Student: Which surface of transmembrane protein 256 does this antibody Fv cover?

Tutor: It covers a proline-containing loop with its flanking helices, and a second patch where another helix runs into a loop.

Student: The target sequence is MAGPAAAFRRLGALSGAAALGFASYGAHGAQFPDAYGKELFDKANKHHFLHSLALLGVPHCRKPLWAGLLLASGTTLFCTSFYYQALSGDPSIQTLAPAGGTLLLLGWLALAL

The starting Fv, numbered sequentially along each chain, is VH: QVQLVQSGAEVKKPGSSVKVSCKASGYTFTRFATHWVRQAPGQGLEWIGYILPLYDRIEYNQKFKDKATITADESTNTAYMELSSLRSEDTAVYYCARSSYDSSYWGQGTLVTVSS VL: DIQMTQSPSTLSASVGDRVTITCSASSSISYVHWYQQKPGKAPKLLIYTTDNLASGVPARFSGSGSGTEFTLTISSLQPDDFATYYCHQDYSLPYTFGQGTKVEVK

Predicted structure:
């Protein structure tokens, strides 16, 4: 199983494992400046898991390179912006979240084609 | 045990400044936000701002942006708040607090009295 | 800014009474916190994120609500519960407190 389909399946599995690690950190190790940060972290973690699962589906679509690139890049931008704001209280990269969300939407649509 | 110990009461004249300290112990000071909250006599609580040293993050309530300056000294685990251009309406008890989403620890409070 | 408005401002009650304090937010928020303050003391966290008891807080305290309306309830008032209570939001900057509700002896 070589090529982009296998690469994104492996990436999705590794990303899912990372999401579980972040869930454990958020529950046990992280210190949030306010309760909104905890809410954001859990939201980002939920998206991290869901889109990691979507990457596992990439081998089943007609254009795995495009679906994989859109989902992986979207997950990175969306989840990183929320994780950072959650832990630091600094909203400065939150402006990346709409771009990440757009990439995710396009990636999910690409899975349908 | 988590403890925050603040500096003693201050009496100041209008136009002067004051620096209140908050020494933390019993926890990793840099990993938690230290908040400042004030309470004028007989009045409610007002949030002033926080400092989170791990991320070099300082947030202010816009109302206090030109009044308060929040700093920290990581080597002594101490947060500071300096109030400038003091006026009589700045007379209040000033609290520091370590907060998380599910817990809160407060200093004993520092009374700052501004009178001529 | 999100204004937090408590009702009532002052409440006279007897030991054993059921006490209810409400907190209204000027815009929708996901949760509130509740603090207790006795004269000359720092505030103490009672309830975090609407309905969770802070460590060491008796079960007679409870919270509920959503959106713009939140409630603190003391099921059977005890002598130790005569104090001022504040709702607090840290959902949106700047963080704000309600004006307080003083619970005093009838």

Tutor: The first patch spans target G29 to E39, and the second L87 to D90. All structures and binding changes here are computed predictions, not measurements. Each variant is compared with the parent, the best design so far.

Student: What does heavy-chain Y101Q do?

Tutor: The modelled interaction gets weaker. This CDR-H3 tyrosine rests against target A35 and K38, while glutamine reaches only A35, and light-chain D90 also loses its packing there. The ring probably supplies useful surface, and the parent keeps it.

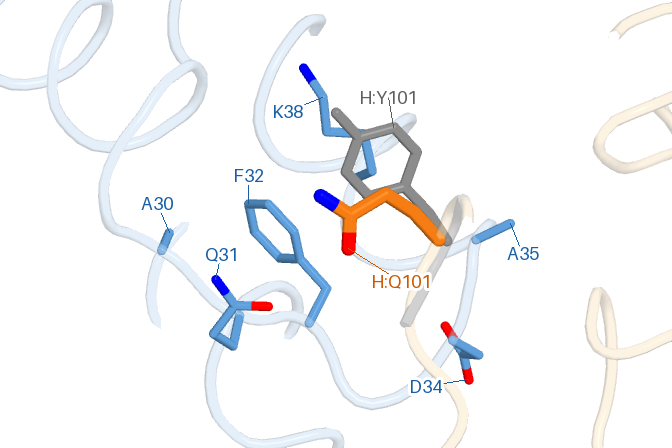
Heavy-chain Y101Q near target A35 and K38, with the old side chain gray, the new one orange and target residues blue. These views use one predicted model apiece and draw its polar contacts as dashes; a bond that most other predictions lack is treated as absent in the text.

Student: And heavy-chain R57K + light-chain Y31W + Y95L?

Tutor: That ranks far worse, with no reliable placement on the target. In the parent, heavy-chain R57 forms a salt bridge with target D90, while light-chain Y31 and Y95 hydrogen-bond to the target's Y36 backbone and D34, respectively. Any of these could be the costly loss.

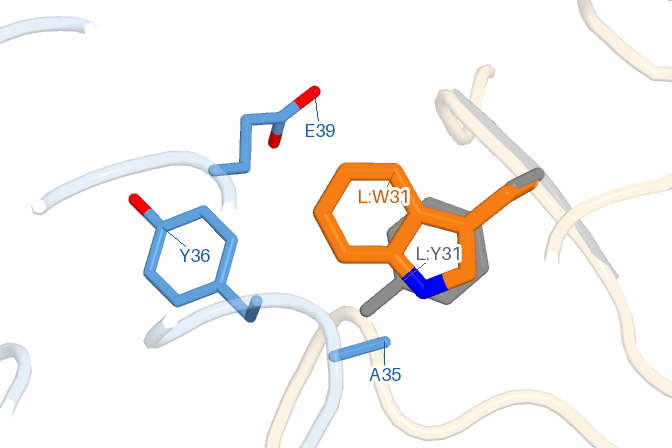
Light-chain Y31W, overlaid on the parent's pose, near target A35, Y36 and E39.

Student: Light-chain D90E keeps the charge. How does it fare?

Tutor: Predicted affinity decreases sharply, and the pose becomes uncertain. The CDR-L3 aspartate lies against target D34 and A35, hydrogen-bonding to the A35 backbone. An extra methylene may spoil that close fit.

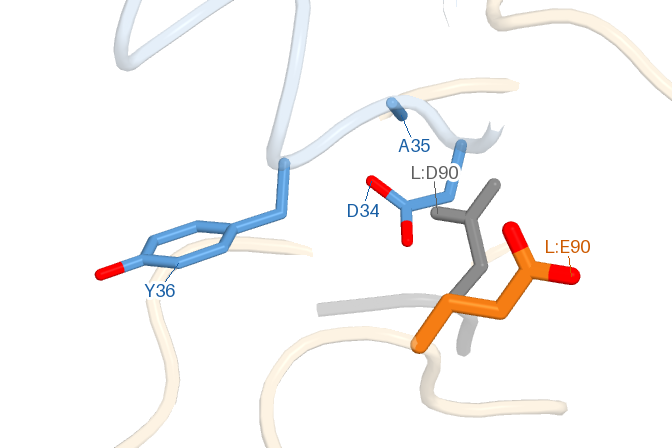
Light-chain D90E beside target D34, A35 and Y36.

Student: What about heavy-chain A33I?

Tutor: It is a much poorer predicted binder, with no trustworthy pose. This CDR-H1 alanine touches target P33, where there may be room for little more than a methyl group.

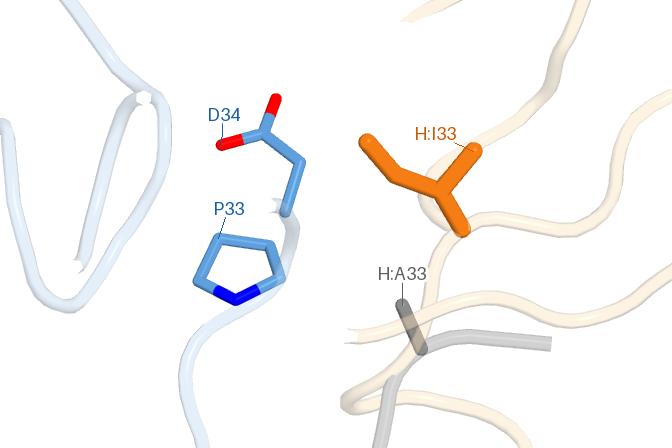
Heavy-chain A33I beside target P33 and D34.

Student: Heavy-chain R31G + light-chain Y31F + Y95I?

Tutor: The combination is computed to be strongly unfavorable, and its placement is unresolved. It removes side chains that hydrogen-bond to target D34 and the G29 and Y36 backbones, but their effects cannot be separated.

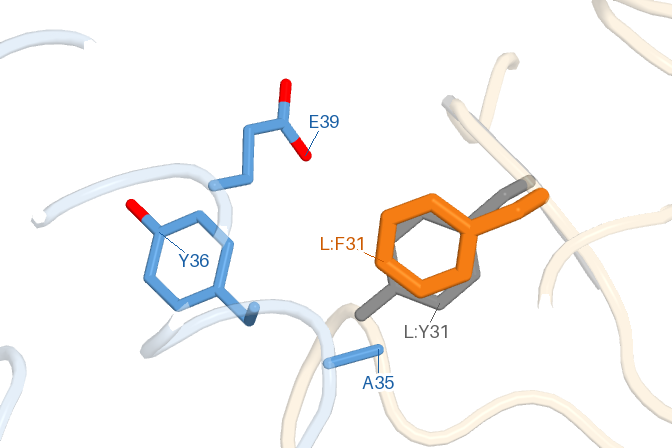
Light-chain Y31F near target A35, Y36 and E39.

Student: What happens with heavy-chain Y50F?

Tutor: The modelled interaction gets much weaker, leaving the pose in doubt. The CDR-H2 tyrosine packs against target P33, as phenylalanine could too, so the contacts do not explain why the hydroxyl matters.

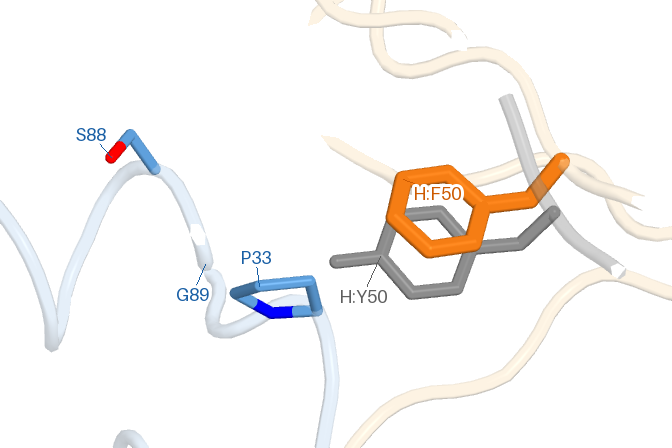
Heavy-chain Y50F near target P33, S88 and G89.

Student: And heavy-chain F32H + Y55P + light-chain S30Y?

Tutor: This variant ranks far worse and cannot be positioned reliably. In the parent, heavy-chain F32 meets target Q31, heavy-chain Y55 covers L87 and S88, and light-chain S30 hydrogen-bonds to E39. Proline might also distort CDR-H2, though no change is isolated.

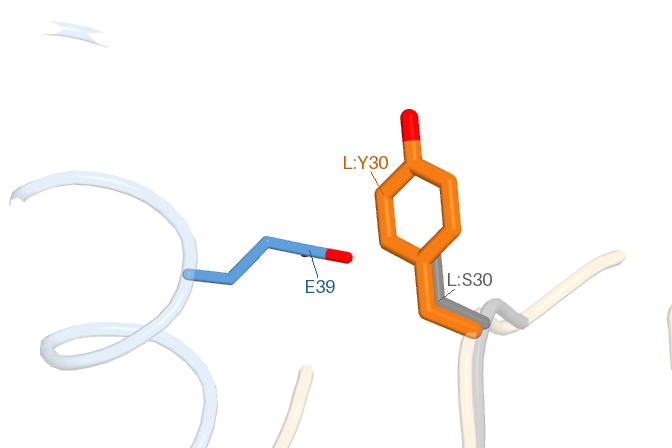
Light-chain S30Y, overlaid on the parent's pose, beside target E39.

Student: How about heavy-chain Y55N + S100Q + Y101F?

Tutor: Predicted affinity decreases greatly, and no convincing pose emerges. Asparagine offers less surface to target L87, while glutamine enlarges a serine that only grazes target Q31 and F32. The ring beside target K38 also loses its hydroxyl, so the cause is unclear.

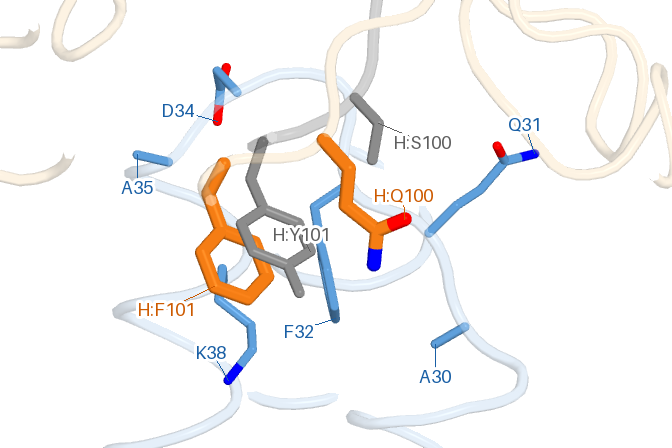
Heavy-chain Y101F + S100Q near target Q31, F32, A35 and K38.

Student: What does light-chain Y31F do alone?

Tutor: It ranks worse. This CDR-L1 ring still touches target A35 and now meets E39, but loses its packing and backbone hydrogen bond with Y36. Heavy-chain A33 and H35 also lose contact with target P33, suggesting that the hydroxyl helps seat the wider interface.

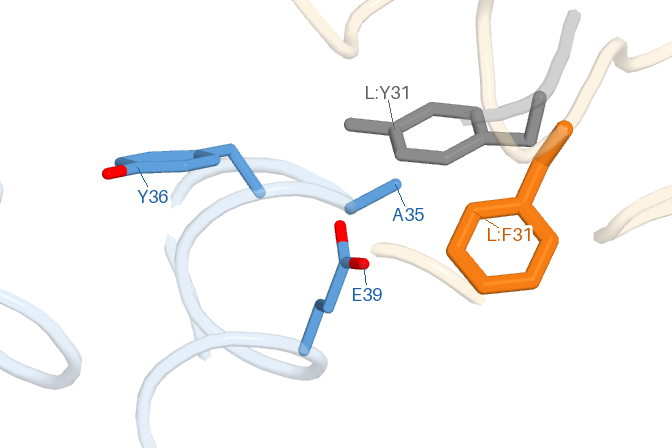
Light-chain Y31F beside target A35, Y36 and E39.

Student: Heavy-chain Y55K + R57Y + S100N?

Tutor: That is a far poorer predicted binder, with an uncertain orientation. It replaces both the ring over target L87 and the arginine paired with target D90. The new lysine may be unable to take over either role, but the CDR-H3 change could contribute too.

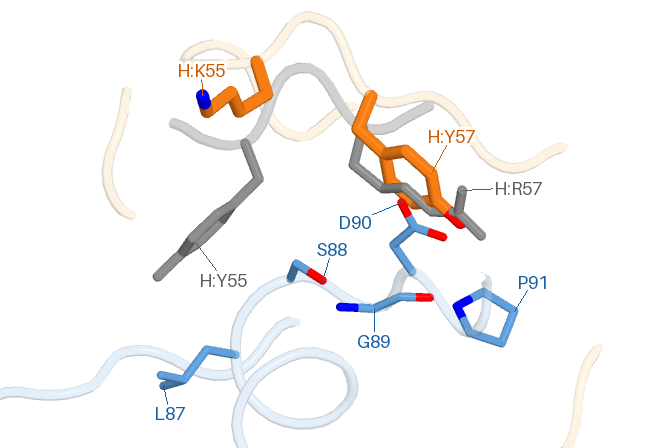
Heavy-chain R57Y + Y55K, overlaid on the parent's pose, near target L87, S88, G89 and D90.

Student: And heavy-chain Y50L + S100G + Y101R?

Tutor: These changes are computed to be highly unfavorable together, and give no dependable pose. The rings against target P33 and K38 disappear, arginine may be repelled by K38, and glycine may loosen CDR-H3. Which matters most is unknown.

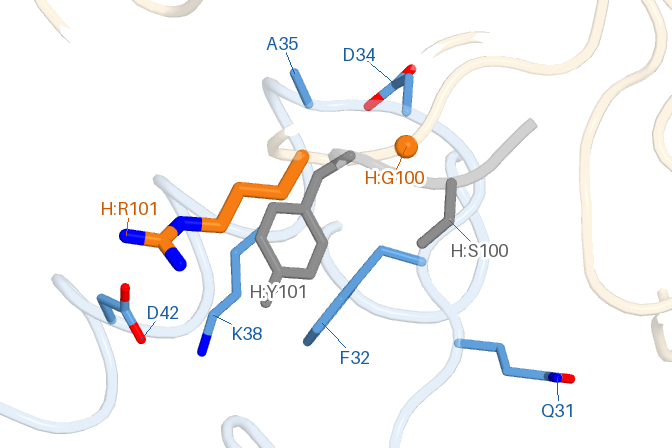
Heavy-chain Y101R + S100G near target F32, D34, A35 and K38.

Student: How does light-chain Y91H compare?

Tutor: The modelled interaction gets far weaker, and the arrangement is unsettled. The CDR-L3 tyrosine lies against target Y36, and histidine's smaller, more polar ring probably covers that aromatic neighbor less well.

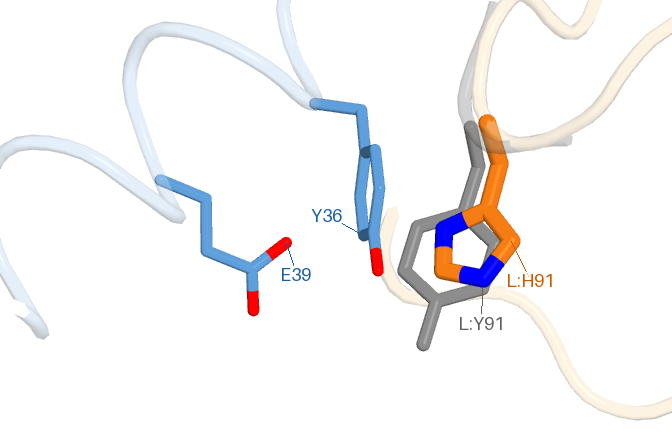
Light-chain Y91H near target Y36 and E39.

Student: What about heavy-chain L52F?

Tutor: Predicted affinity increases, making this the new parent. Leucine in CDR-H2 touches target P33 and S88, whereas phenylalanine keeps only P33. Aromatic faces often pack well against proline, so a better fit may account for the gain.

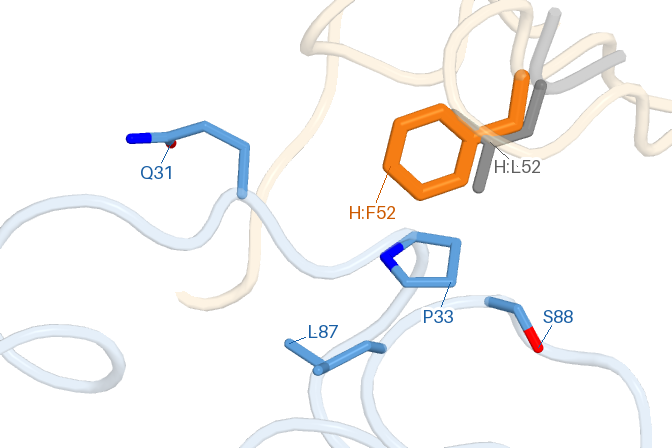
Heavy-chain L52F near target P33, L87 and S88.

Student: On that parent, heavy-chain R57W + light-chain T49F + D90G?

Tutor: It ranks far worse, without a credible pose. The salt bridge to target D90 goes, as does the aspartate that bonds to the target's A35 backbone. A bulky ring also replaces a threonine that just brushes A35, so several causes are plausible.

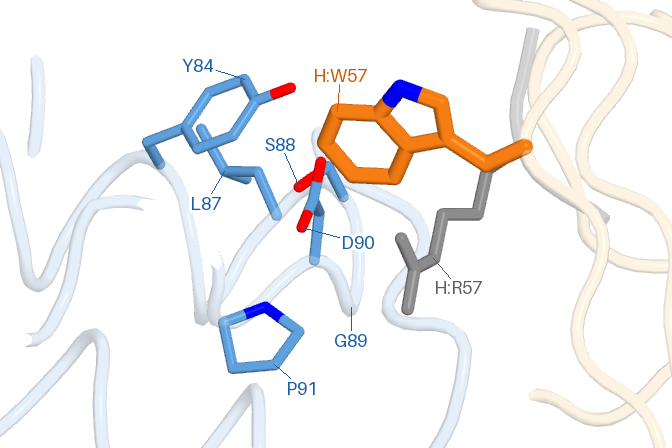
Heavy-chain R57W, overlaid on the parent's pose, near target G89, D90 and P91.

Student: Heavy-chain R31K + Y101Q + light-chain S30D?

Tutor: The modelled interaction gets stronger, and all these changes pass into the parent. Heavy-chain Q101 retains the contacts with target A35 and K38, adds packing on F32, and hydrogen-bonds to the A30 and F32 backbones. Heavy-chain F52 now reaches target S88, and light-chain Y31 reaches E39.

Against that, heavy-chain positions 31 and 57 lose their backbone bonds to target G29 and G89, and light-chain D30 presses against the like-charged target E39. The glutamine's bonds may outweigh those costs, but Y101Q alone ranks worse in the starting design, so it cannot take sole credit.

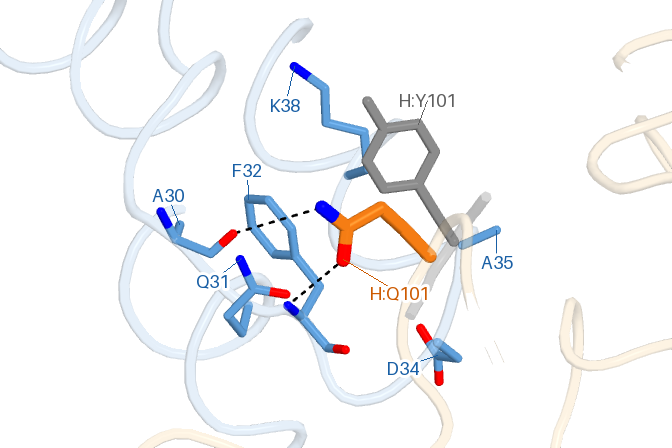
Heavy-chain Y101Q near target A30, F32, A35 and K38.

Student: What does heavy-chain A33F do there?

Tutor: It is computed to be very unfavorable, and the model cannot settle on a pose. Like isoleucine, phenylalanine probably overfills the space alanine occupies beside target P33.

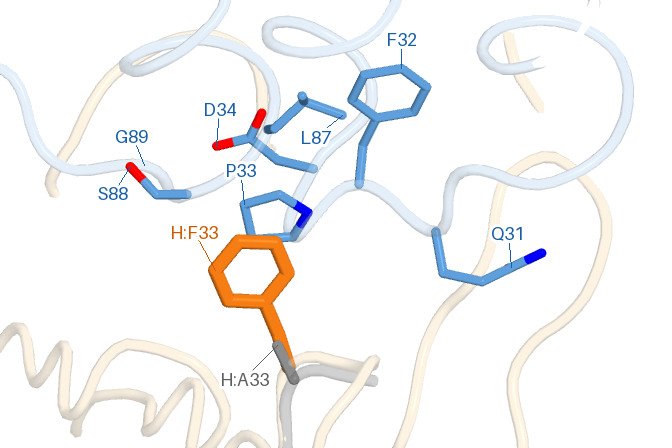
Heavy-chain A33F, overlaid on the parent's pose, near target F32, P33 and D34.

Student: And light-chain D30Y?

Tutor: Predicted affinity decreases steeply. Tyrosine removes the charge conflict with target E39, still packs there, and hydrogen-bonds to K43, while backbone bonds to target G89 and A35 appear elsewhere. However, heavy-chain H35 and Q101 lose their bonds to the target backbone at P33, A30 and F32. The larger ring may shift the antibody away from that loop.

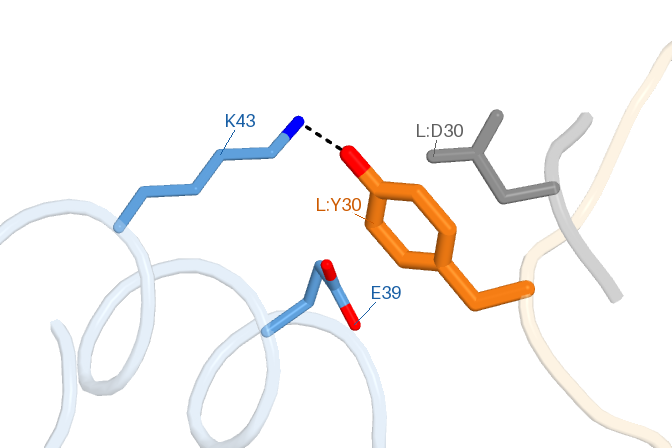
Light-chain D30Y beside target E39 and K43.

Student: Which design is best overall?

Tutor: The one carrying heavy-chain R31K + L52F + Y101Q + light-chain S30D. It ranks far better than the start and has a confidently predicted interface. Its sequence is VH: QVQLVQSGAEVKKPGSSVKVSCKASGYTFTKFATHWVRQAPGQGLEWIGYIFPLYDRIEYNQKFKDKATITADESTNTAYMELSSLRSEDTAVYYCARSSQDSSYWGQGTLVTVSS VL: DIQMTQSPSTLSASVGDRVTITCSASSSIDYVHWYQQKPGKAPKLLIYTTDNLASGVPARFSGSGSGTEFTLTISSLQPDDFATYYCHQDYSLPYTFGQGTKVEVK

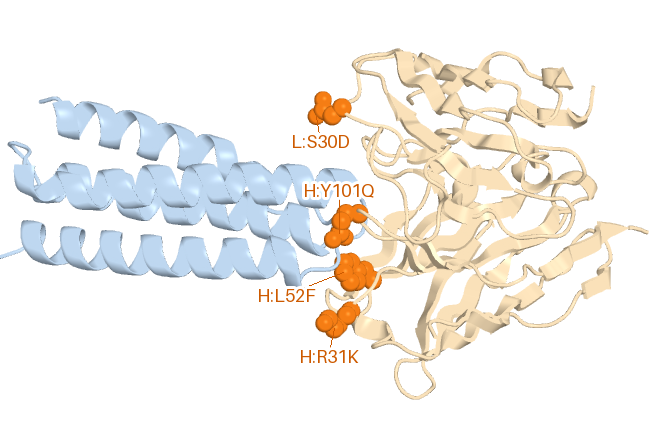
The final complex, with the target pale blue, the binder pale orange and side chains that differ from the start as orange spheres.

Student: So what does this target want from a binder?

Tutor: The predictions favor a close fit around target P33, with a small heavy-chain A33, aromatic Y50 and F52, and H35 bonding to the backbone. Heavy-chain Q101 adds backbone bonds nearby, though it is favored only alongside the other changes.

Along target D34 to Y36, they favor light-chain Y31 with its hydroxyl, the short D90 and the Y91 ring. The best design also keeps light-chain Y95 bonded to target D34, heavy-chain Y55 over L87 and heavy-chain R57 paired with target D90, although none is tested alone.

They disfavor bulk at heavy-chain 33, a longer acid at light-chain 90, histidine at light-chain 91, and removing the hydroxyl from heavy-chain Y50 or light-chain Y31. Tyrosine at light-chain 30 is also one to avoid, as its new contacts come with lost bonds to the target's central loop.